# Fitting a minibinder to a bacterial globin

How can a small protein cover a broad, oily surface while also accommodating the polar and charged groups around it? That is the problem posed by this site on a globin domain-containing protein from Alteromonadales. The starting design, an 88-residue minibinder, lays its first helix among the target's aromatic and aliphatic side chains, with two more helices touching nearby.

Target sequence: MNTYQPQLIKSLHIVKPNFHAFTARFHAKLEESNITMQYPSAAYFNEKSYILYCVLERIVRHLNNPSSVAPFLAFHLQYLKKRNVTPREISLLCDAFYHTLSEHLGRFFTAQTQVAWQKALRYFESFANTTLFNKTNVISLEQKISQLRANKV

Starting binder sequence: MSFLIQAGFGLFAFFGLILQLAAKPSDFDDWDDEQLKNLKGFIRYMKKYVAPDNPEIREFLREQKEKFEKPFSKDPELKKEFDELIKN

Folding the sequences together gives this model.
């Protein structure tokens, strides 16, 4: 409950002054990942980096009225669902974000900070898998489907 | 609500907003009543918790207005709330 909050907040303070660099690194990792969903151009992503920081920071800082977050999340959940975002794409987003943090924070990416972001990302991924796909082990299912398709010759 | 849950929700909003930045007006053309209700929730959250004291957020939302042209035609009250949000 109160665990890891200082590490998450400190991470945001460290990335804030150069969030343009953070978003540029994140965008580059999306390009490397072969993610198939559409995402903004590098130029537009960089232009809107402050907006992205503001939204991330406000929600992470635990606004005093958390019961109002549900409609905001429902909009984004529905949009992800309409875009047919896959379990693999959710995992790729998480990996890109985590590795961007690692590169950007450098020596400040301490073991406790790593654990804090791993837990936050794991919560996000578990929540997304449950609400978008109604599954508990998405990677195993994808592997089984791929094996079955590979054997159909 | 634990801080890890809040951080997970922040990541959800961050990724969702990134995909929304790539959205076209046509992505919102055939939204049903439930989807329009969710858009209203997004706008009200931005109005109450994100846009205050942040003129850059209002400018951003003003740029996004054309994406929601069809939803706004179906819900004039929602359009009015949005227009008030982006005014000073």
């Amino acid at each position: 409950m109160n665990t890891y909050q200082p590490q998450l907040i400190k991470s945001l303070h460290i990335v804030k002054p150069n969030f343009h660099a953070f978003t540029a690194r994140f965008h580059a990792k999306l390009e490397e990942s072969n993610i198939t969903m559409q995402y903004p151009s590098a130029a537009y992503f960089n232009e809107k980096s402050y907006i992205l920081y503001c939204v991330l920071e406000r929600i992470v800082r635990h606004l005093n009225n958390p019961s109002s977050v549900a409609p905001f999340l429902a909009f984004h959940l529905q949009y992800l669902k309409k875009r047919n975002v896959t379990p693999r794409e959710i995992s790729l987003l998480c990996d890109a974000f985590y590795h961007t943090l690692s590169e950007h924070l450098g020596r400040f990416f301490t073991a406790q900070t790593q654990v804090a972001w791993q837990k936050a990302l794991r919560y996000f991924e578990s929540f997304a898998n449950t609400t978008l796909f109604n599954k508990t082990n998405v990677i195993s299912l994808e592997q089984k489907i791929s094996q079955l398709r590979a054997n159909k010759v | 609500m634990s801080f890890l849950i809040q951080a997970g929700f922040g990541l959800f909003a961050f990724f969702g907003l990134i995909l929304q930045l790539a959205a076209k007006p046509s992505d919102f053309d055939d939204w049903d009543d439930e989807q329009l209700k969710n858009l209203k929730g997004f706008i009200r959250y931005m109005k109450k918790y994100v846009a205050p004291d942040n003129p850059e957020i209002r400018e951003f939302l003003r740029e996004q207005k054309e994406k929601f042209e069809k939803p706004f035609s179906k819900d004039p009250e929602l359009k009015k709330e949005f227009d008030e949000l982006i005014k000073n």

All structures and binding effects here are computed, so they are plausible predictions rather than measurements. Mutations are always in the binder. Each design is built from and compared with the working design, the best one so far.

## 1. L4F, G16P and N54R

Q: Binder L4 packs against target Y4 and K119, G16 grazes target H76, and N54 brushes target Y50, C54 and R58. What happens when all three change?

A: The design comes out behind in the prediction. P16 packs on target H76, but F4 finds no steady contact and R54 sits near the like-charged target R58. Lost packing, repulsion and a proline within a helix could each contribute.

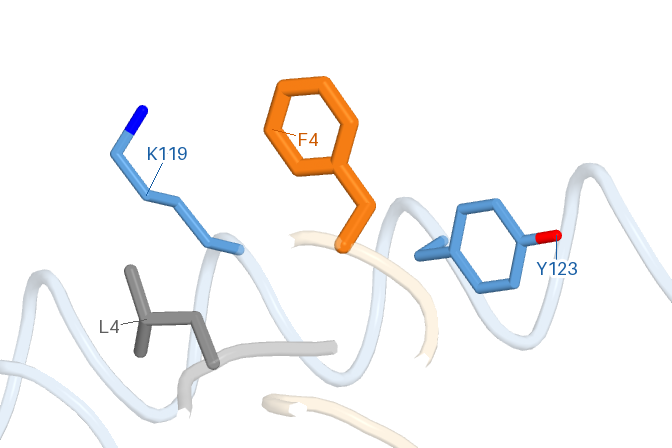
L4F near target K119 and Y123, with the old binder laid onto the new pose: old side chain gray, new one orange, target residues blue. In every panel, a dashed line is a polar contact in that particular model; the text follows the consensus of the predictions, so the two can differ.

## 2. F12I and L21M

Q: Binder F12 lies among target L73, H76, L77, L80, F124 and F127, while L21 touches target P40, Y44, K48 and L52. How do isoleucine and methionine fare?

A: The prediction puts this pair ahead, and it becomes the working design. I12 gives up target H76 and L80, and M21 gives up P40. Elsewhere, binder Q6 gains a hydrogen bond to the backbone of target V60. The helix may settle more comfortably, though neither mutation can be credited alone.

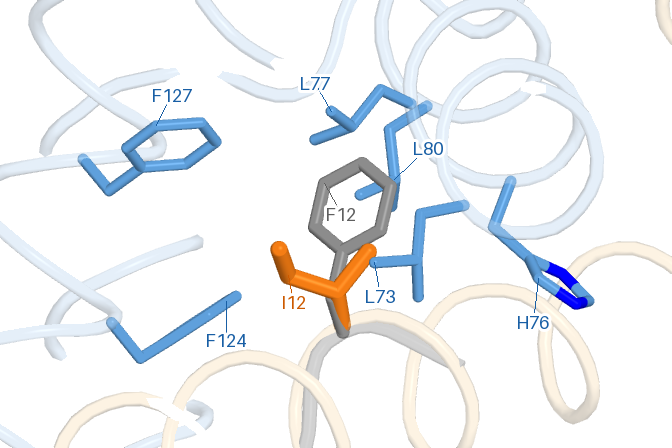
F12I among target L73, H76, L77, L80, F124 and F127.

## 3. Q20M, D27E and W31M

Q: Binder Q20 rests on target F75, D27 hydrogen-bonds to target Y79 and pairs with R83, and W31 covers target F75 and Q78. What does replacing them do?

A: This design comes out ahead, and all three mutations carry forward. M20 reaches both target F75 and Y79, and E27 keeps the polar links while also packing on Y79. M31 makes only faint contact. Better coverage of target Y79 may explain the gain.

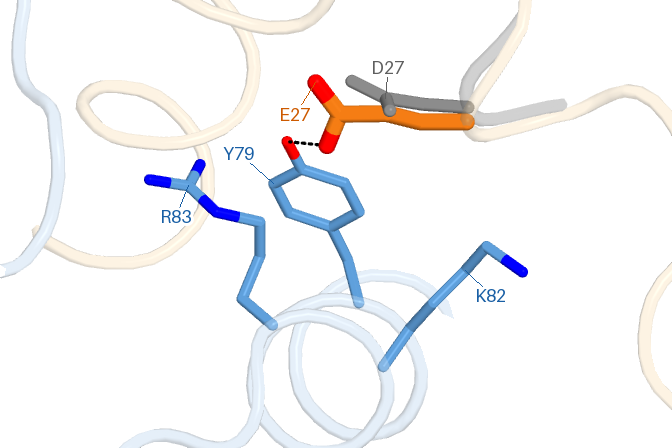
D27E beside target Y79, K82 and R83.

## 4. Q6I

Q: Binder Q6 hydrogen-bonds to the backbone of target I59, V60 and R61, and packs on V60 and L63. Can isoleucine do the job?

A: It falls behind in the prediction. I6 retains the packing, but its hydrocarbon side chain cannot form hydrogen bonds. Leaving that stretch of target backbone without a partner is the likely cost.

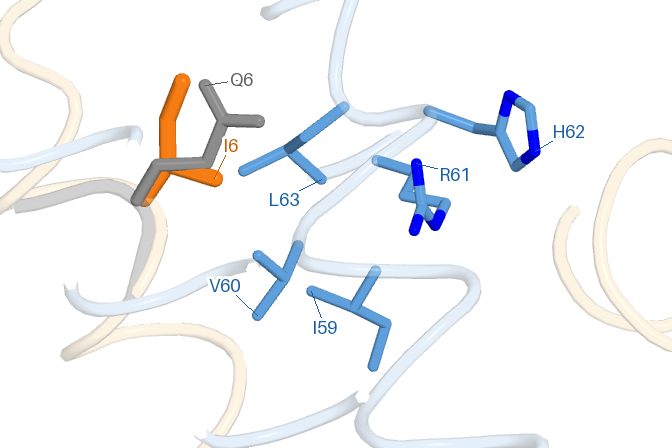
Q6I alongside target I59 through L63.

## 5. F9Q

Q: Binder F9 is surrounded by target L63, L73, F127, I145 and L148. How does glutamine suit this spot?

A: The design comes out far behind. Of those neighbors, Q9 keeps only target L73. A polar amide probably fills this oily hollow poorly and gains little in return for shedding water.

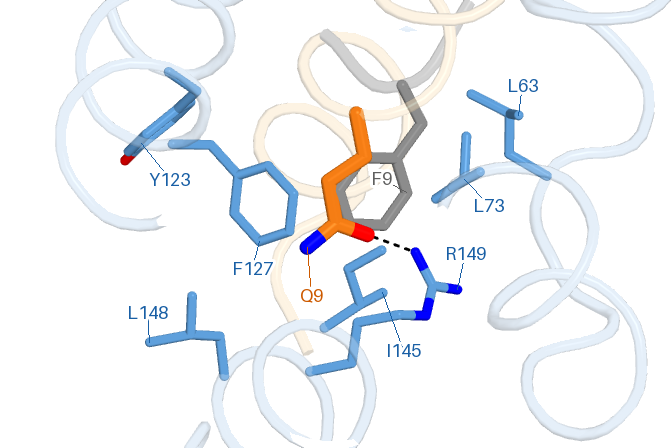
F9Q among target L63, L73, Y123, F127, I145 and L148.

## 6. Q6K, F9I and I18W

Q: Binder Q6 bonds to the target backbone, F9 occupies its hydrophobic hollow, and I18 touches target F26, P40, F45 and L52. What comes of changing them together?

A: The prediction places the combination behind. W18 additionally reaches target L30, M37, Y39 and L93. However, K6 moves its hydrogen bond to the backbone of target L63, and I9 loses target F127, I145 and L148. Those shifts may outweigh the broader packing, or tryptophan may itself crowd the pocket.

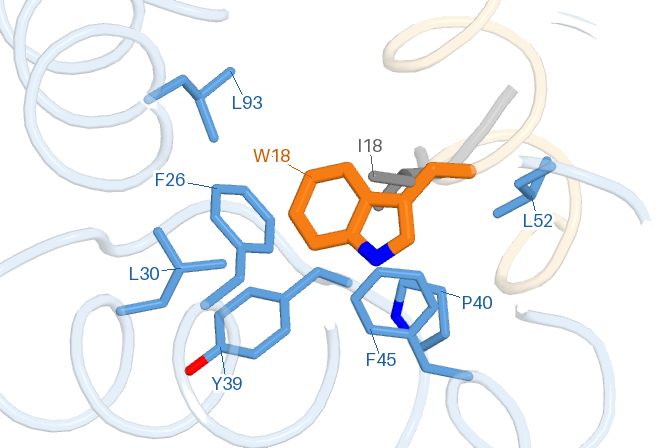
I18W among target F26, L30, Y39, P40, F45, L52 and L93.

## 7. I5E and Q6I

Q: Binder I5 packs on target Y123 and L148, next to Q6 and its bonds to the target backbone. What if glutamate and isoleucine replace them?

A: The pair ends up behind the working design. E5 touches target Y123 but not L148, and I6 again lacks the hydrogen bonds. Since Q6I falls behind by itself, this result says little about I5E.

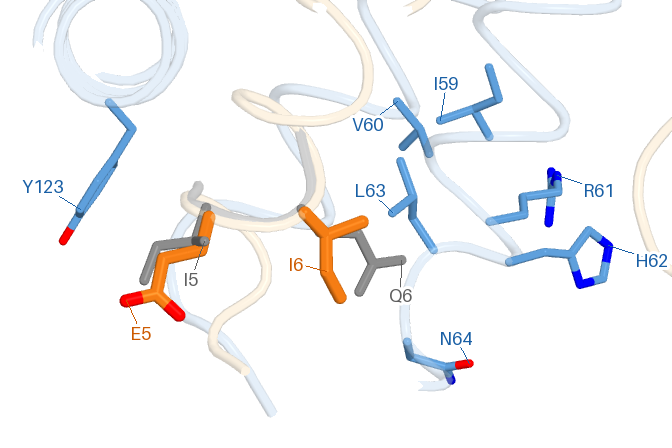
Q6I and I5E near target I59 through N64 and Y123.

## 8. F28L and G41S

Q: Binder F28, in a loop, lies against target F75 and Y79, while G41 in the second helix skims target P71 and F72. How do leucine and serine compare?

A: They come out far behind in the prediction. L28 keeps target Y79 but loses F75, and S41 packs on target P71. Lost aromatic packing or crowding where glycine left room could be responsible, and this design cannot separate the two.

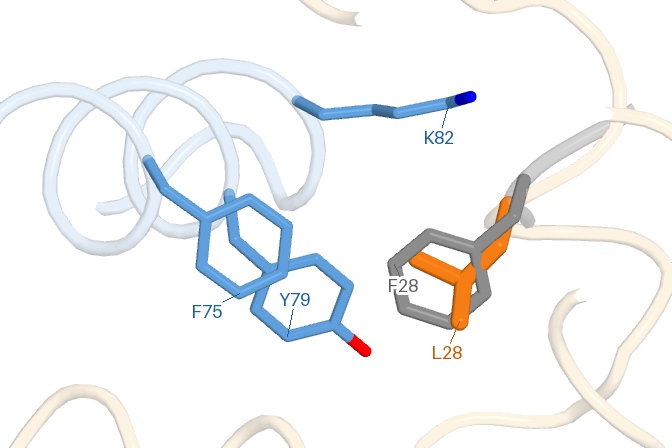
F28L near target F75, Y79 and K82.

## 9. A22E and P52L

Q: Binder A22 touches target Y39 and P40, and P52 has no steady target contact. What follows from making both larger?

A: The prediction is about level, so neither mutation is kept. E22 has the same partners as alanine, while L52 just brushes target R58. Both positions seem to have room for change, with little gained from these side chains.

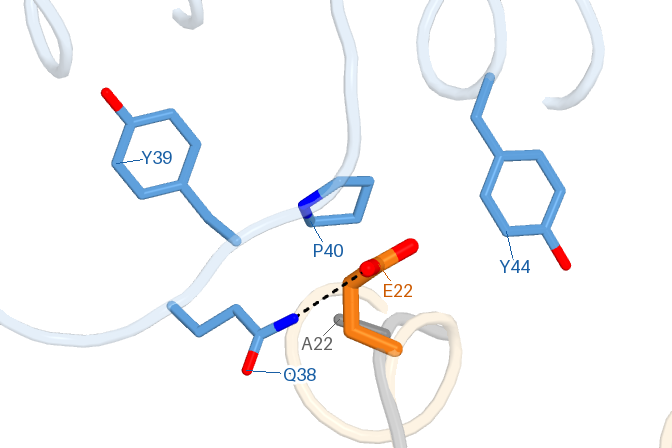
A22E beside target Q38, Y39, P40 and Y44.

## 10. I5E

Q: Binder I5 contacts target Y123 and L148. What does glutamate do here on its own?

A: This single mutation comes out behind. E5 stays on target Y123, loses L148 and forms no salt bridge. An unpaired charge is probably a poorer match for these neighbors than isoleucine.

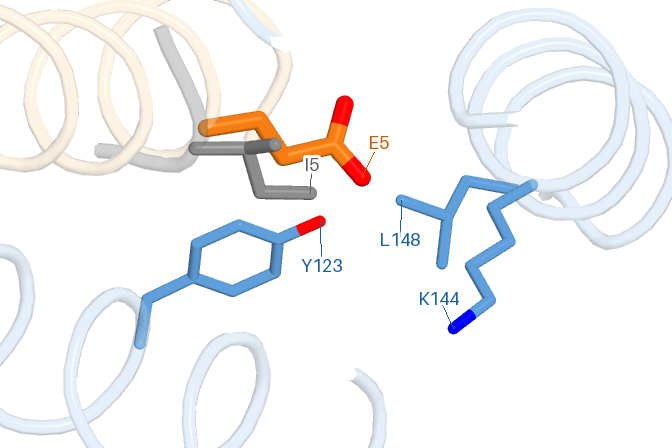
I5E near target Y123, K144 and L148.

## 11. I5E, Q6L and A22E

Q: Binder I5 meets target Y123 and L148, Q6 bonds to the backbone around target V60, and A22 meets target Y39 and P40. How does this combination fare?

A: It lands behind in the prediction. E5 again loses target L148, L6 merely packs on target L63, and E22 keeps alanine's contacts. The earlier results point to positions 5 and 6 as the likelier causes.

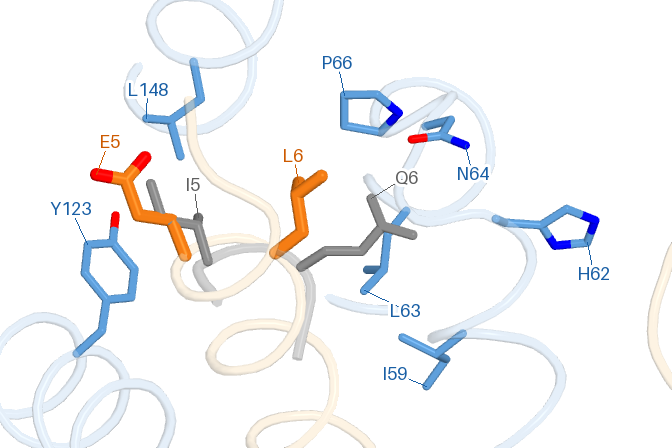
Q6L and I5E near target I59, H62, L63, Y123 and L148.

## 12. S2D, L11F and G16A

Q: Binder S2 makes a backbone hydrogen bond with target N2, L11 packs on target F97, L121 and F124, and G16 lightly touches target H76, Y79 and L80. What do bulkier side chains bring?

A: The prediction leaves this design far behind. D2 has no steady contact, F11 extends to target L93 and C94, and A16 presses on target H76. Neighboring binder F15 loses target F97, hinting that extra bulk displaces the helix, although the lost hydrogen bond may matter too.

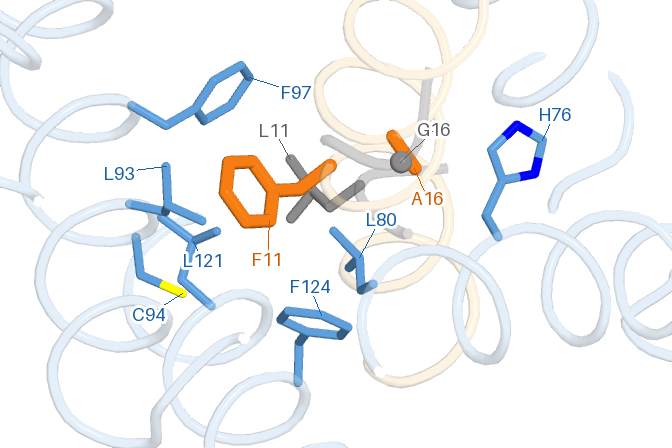
L11F and G16A among target H76, L80, L93, C94, F97, L121 and F124.

## 13. Q6M, G10F and Y45I

Q: Binder Q6 bonds to the target backbone, G10 grazes target L56, I59 and V60, and Y45 spans target R58, I59, S68, V69 and F72. What is the net effect of replacing them?

A: The design comes out roughly even and is not adopted. M6 forgoes the hydrogen bonds, F10 packs on target L12, V60 and F97, and I45 shifts to target V69, P71 and F72. New packing may offset the lost bonds, but the individual effects are unresolved.

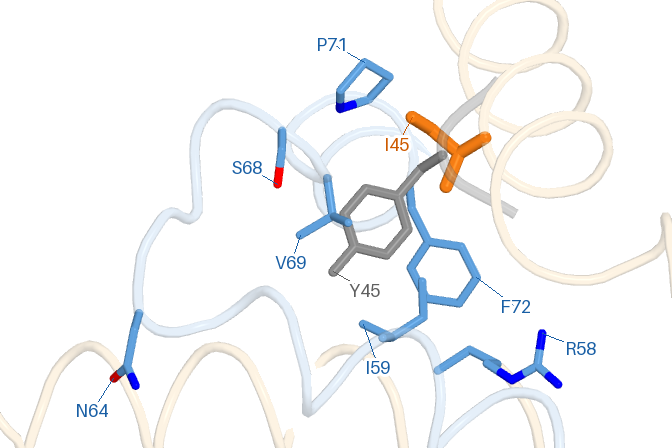
Y45I near target R58, I59, S68, V69, P71 and F72.

## 14. Q6F and L19W

Q: Binder Q6 bonds to the backbone around target V60. L19 packs on target M37, Y79 and L80, with a backbone hydrogen bond to R83. How do aromatic rings fare at both positions?

A: Together they come out behind. F6 touches only target L63, and W19 keeps leucine's packing partners without the bond to R83. The rings apparently add too little to repay the lost hydrogen bonds.

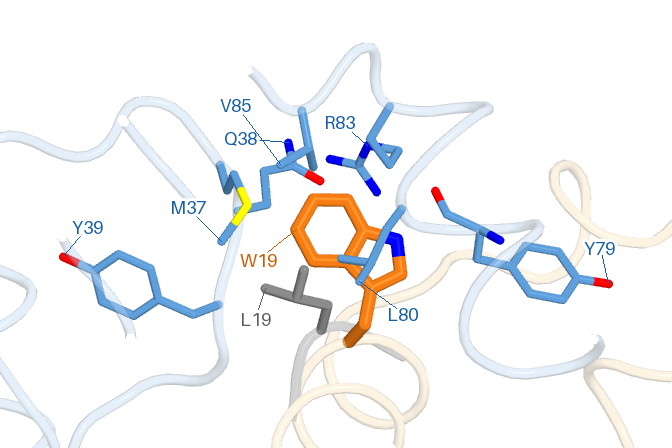
L19W near target M37, Y39, Y79, L80 and R83.

## 15. V50L

Q: Binder V50, in the second helix, only just reaches target R58. What changes with leucine?

A: Leucine comes out ahead in the prediction and joins the working design. L50 packs against target C54, V55 and R58. Its extra reach probably closes a gap, and leucine also tends to suit helices better than valine.

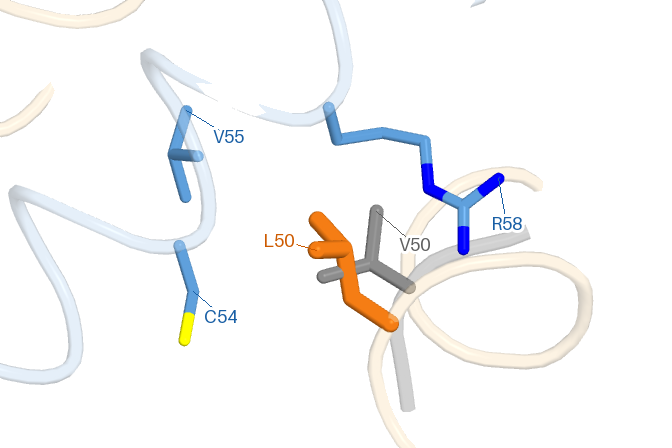
V50L beside target C54, V55 and R58.

## 16. E27D

Q: Binder E27 packs on and hydrogen-bonds to target Y79, makes a backbone hydrogen bond with K82, and forms a salt bridge with R83. What happens on returning to aspartate?

A: The prediction is essentially unchanged, and E27 stays. D27 keeps its links to target Y79 but loses those to K82 and R83, so these seem to add little. This also suggests that the gain in design 3 owes more to its other mutations.

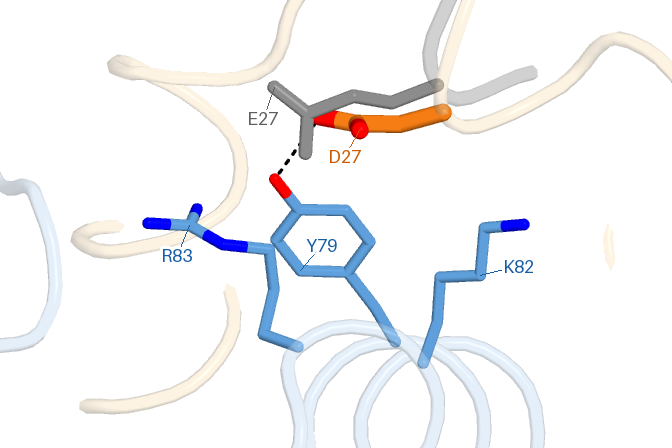
E27D beside target Y79, K82 and R83.

## 17. I5A and F9Y

Q: Binder I5 now rests on target Y123, and F9 on target L73, F127 and I145. How do alanine and tyrosine compare?

A: This pair finishes behind the working design. A5 still touches target Y123, and Y9 exchanges target I145 for L148. Binder Q6 also loses its bond to target V60. A smaller surface at position 5 or a hydroxyl in the oily hollow could explain the setback.

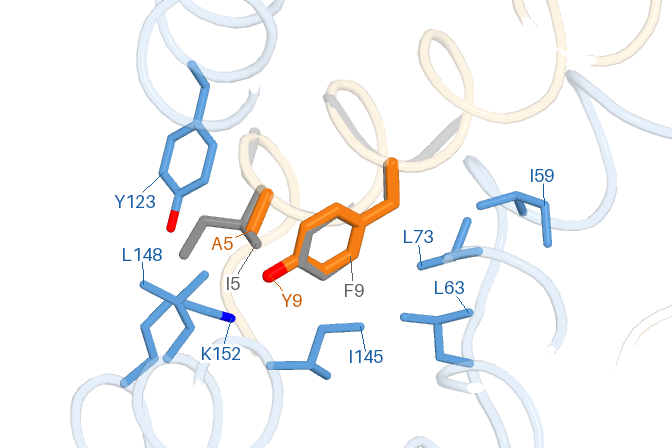
F9Y and I5A near target L63, L73, Y123, I145 and L148.

## The best design

Design 15 is the overall best, carrying F12I, Q20M, L21M, D27E, W31M and V50L. It comes out far ahead of the starting design, and its interface is predicted with confidence.

Final binder sequence: MSFLIQAGFGLIAFFGLILMMAAKPSEFDDMDDEQLKNLKGFIRYMKKYLAPDNPEIREFLREQKEKFEKPFSKDPELKKEFDELIKN

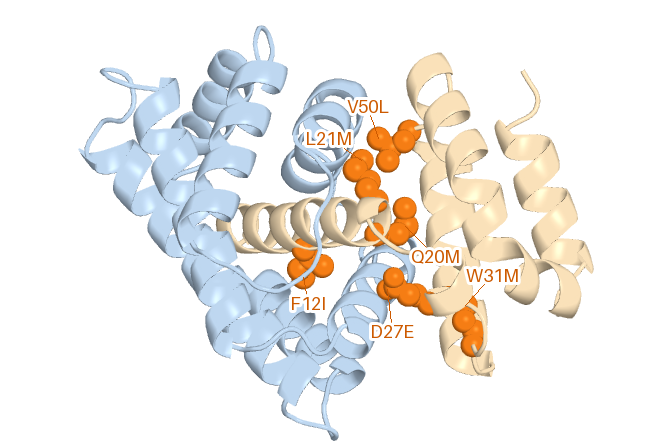
The final complex, with the target in pale blue, the binder in pale orange and side chains that differ from the start as orange spheres.

## What this target wants from a binder

The predictions favor a closely fitted hydrophobic first helix. Binder F9, L11, I12, F14, F15 and I18 form its core contacts, against target residues including F26, L52, L73, F97, F124 and F127. Single mutations support phenylalanine over glutamine at position 9 and isoleucine over glutamate at position 5. At position 6 they favor glutamine, which can hydrogen-bond to the target backbone, though one combination stays level without it.

Around that core, the predictions favor leucine at binder position 50, reaching target C54, V55 and R58. Binder M20 and F28 cover target F75 and Y79, and M21 lies on target Y44, K48 and L52, but evidence for these choices comes only from combined mutations. Either acidic residue serves at position 27.

The clearest things to avoid are a polar amide at position 9 and a negative charge at position 5. Larger side chains at 11, 16, 18 and 19, arginine near target R58, and F28L with G41S also call for caution, since each appears only in a combination that falls behind. Touching more of the target does not by itself improve predicted binding.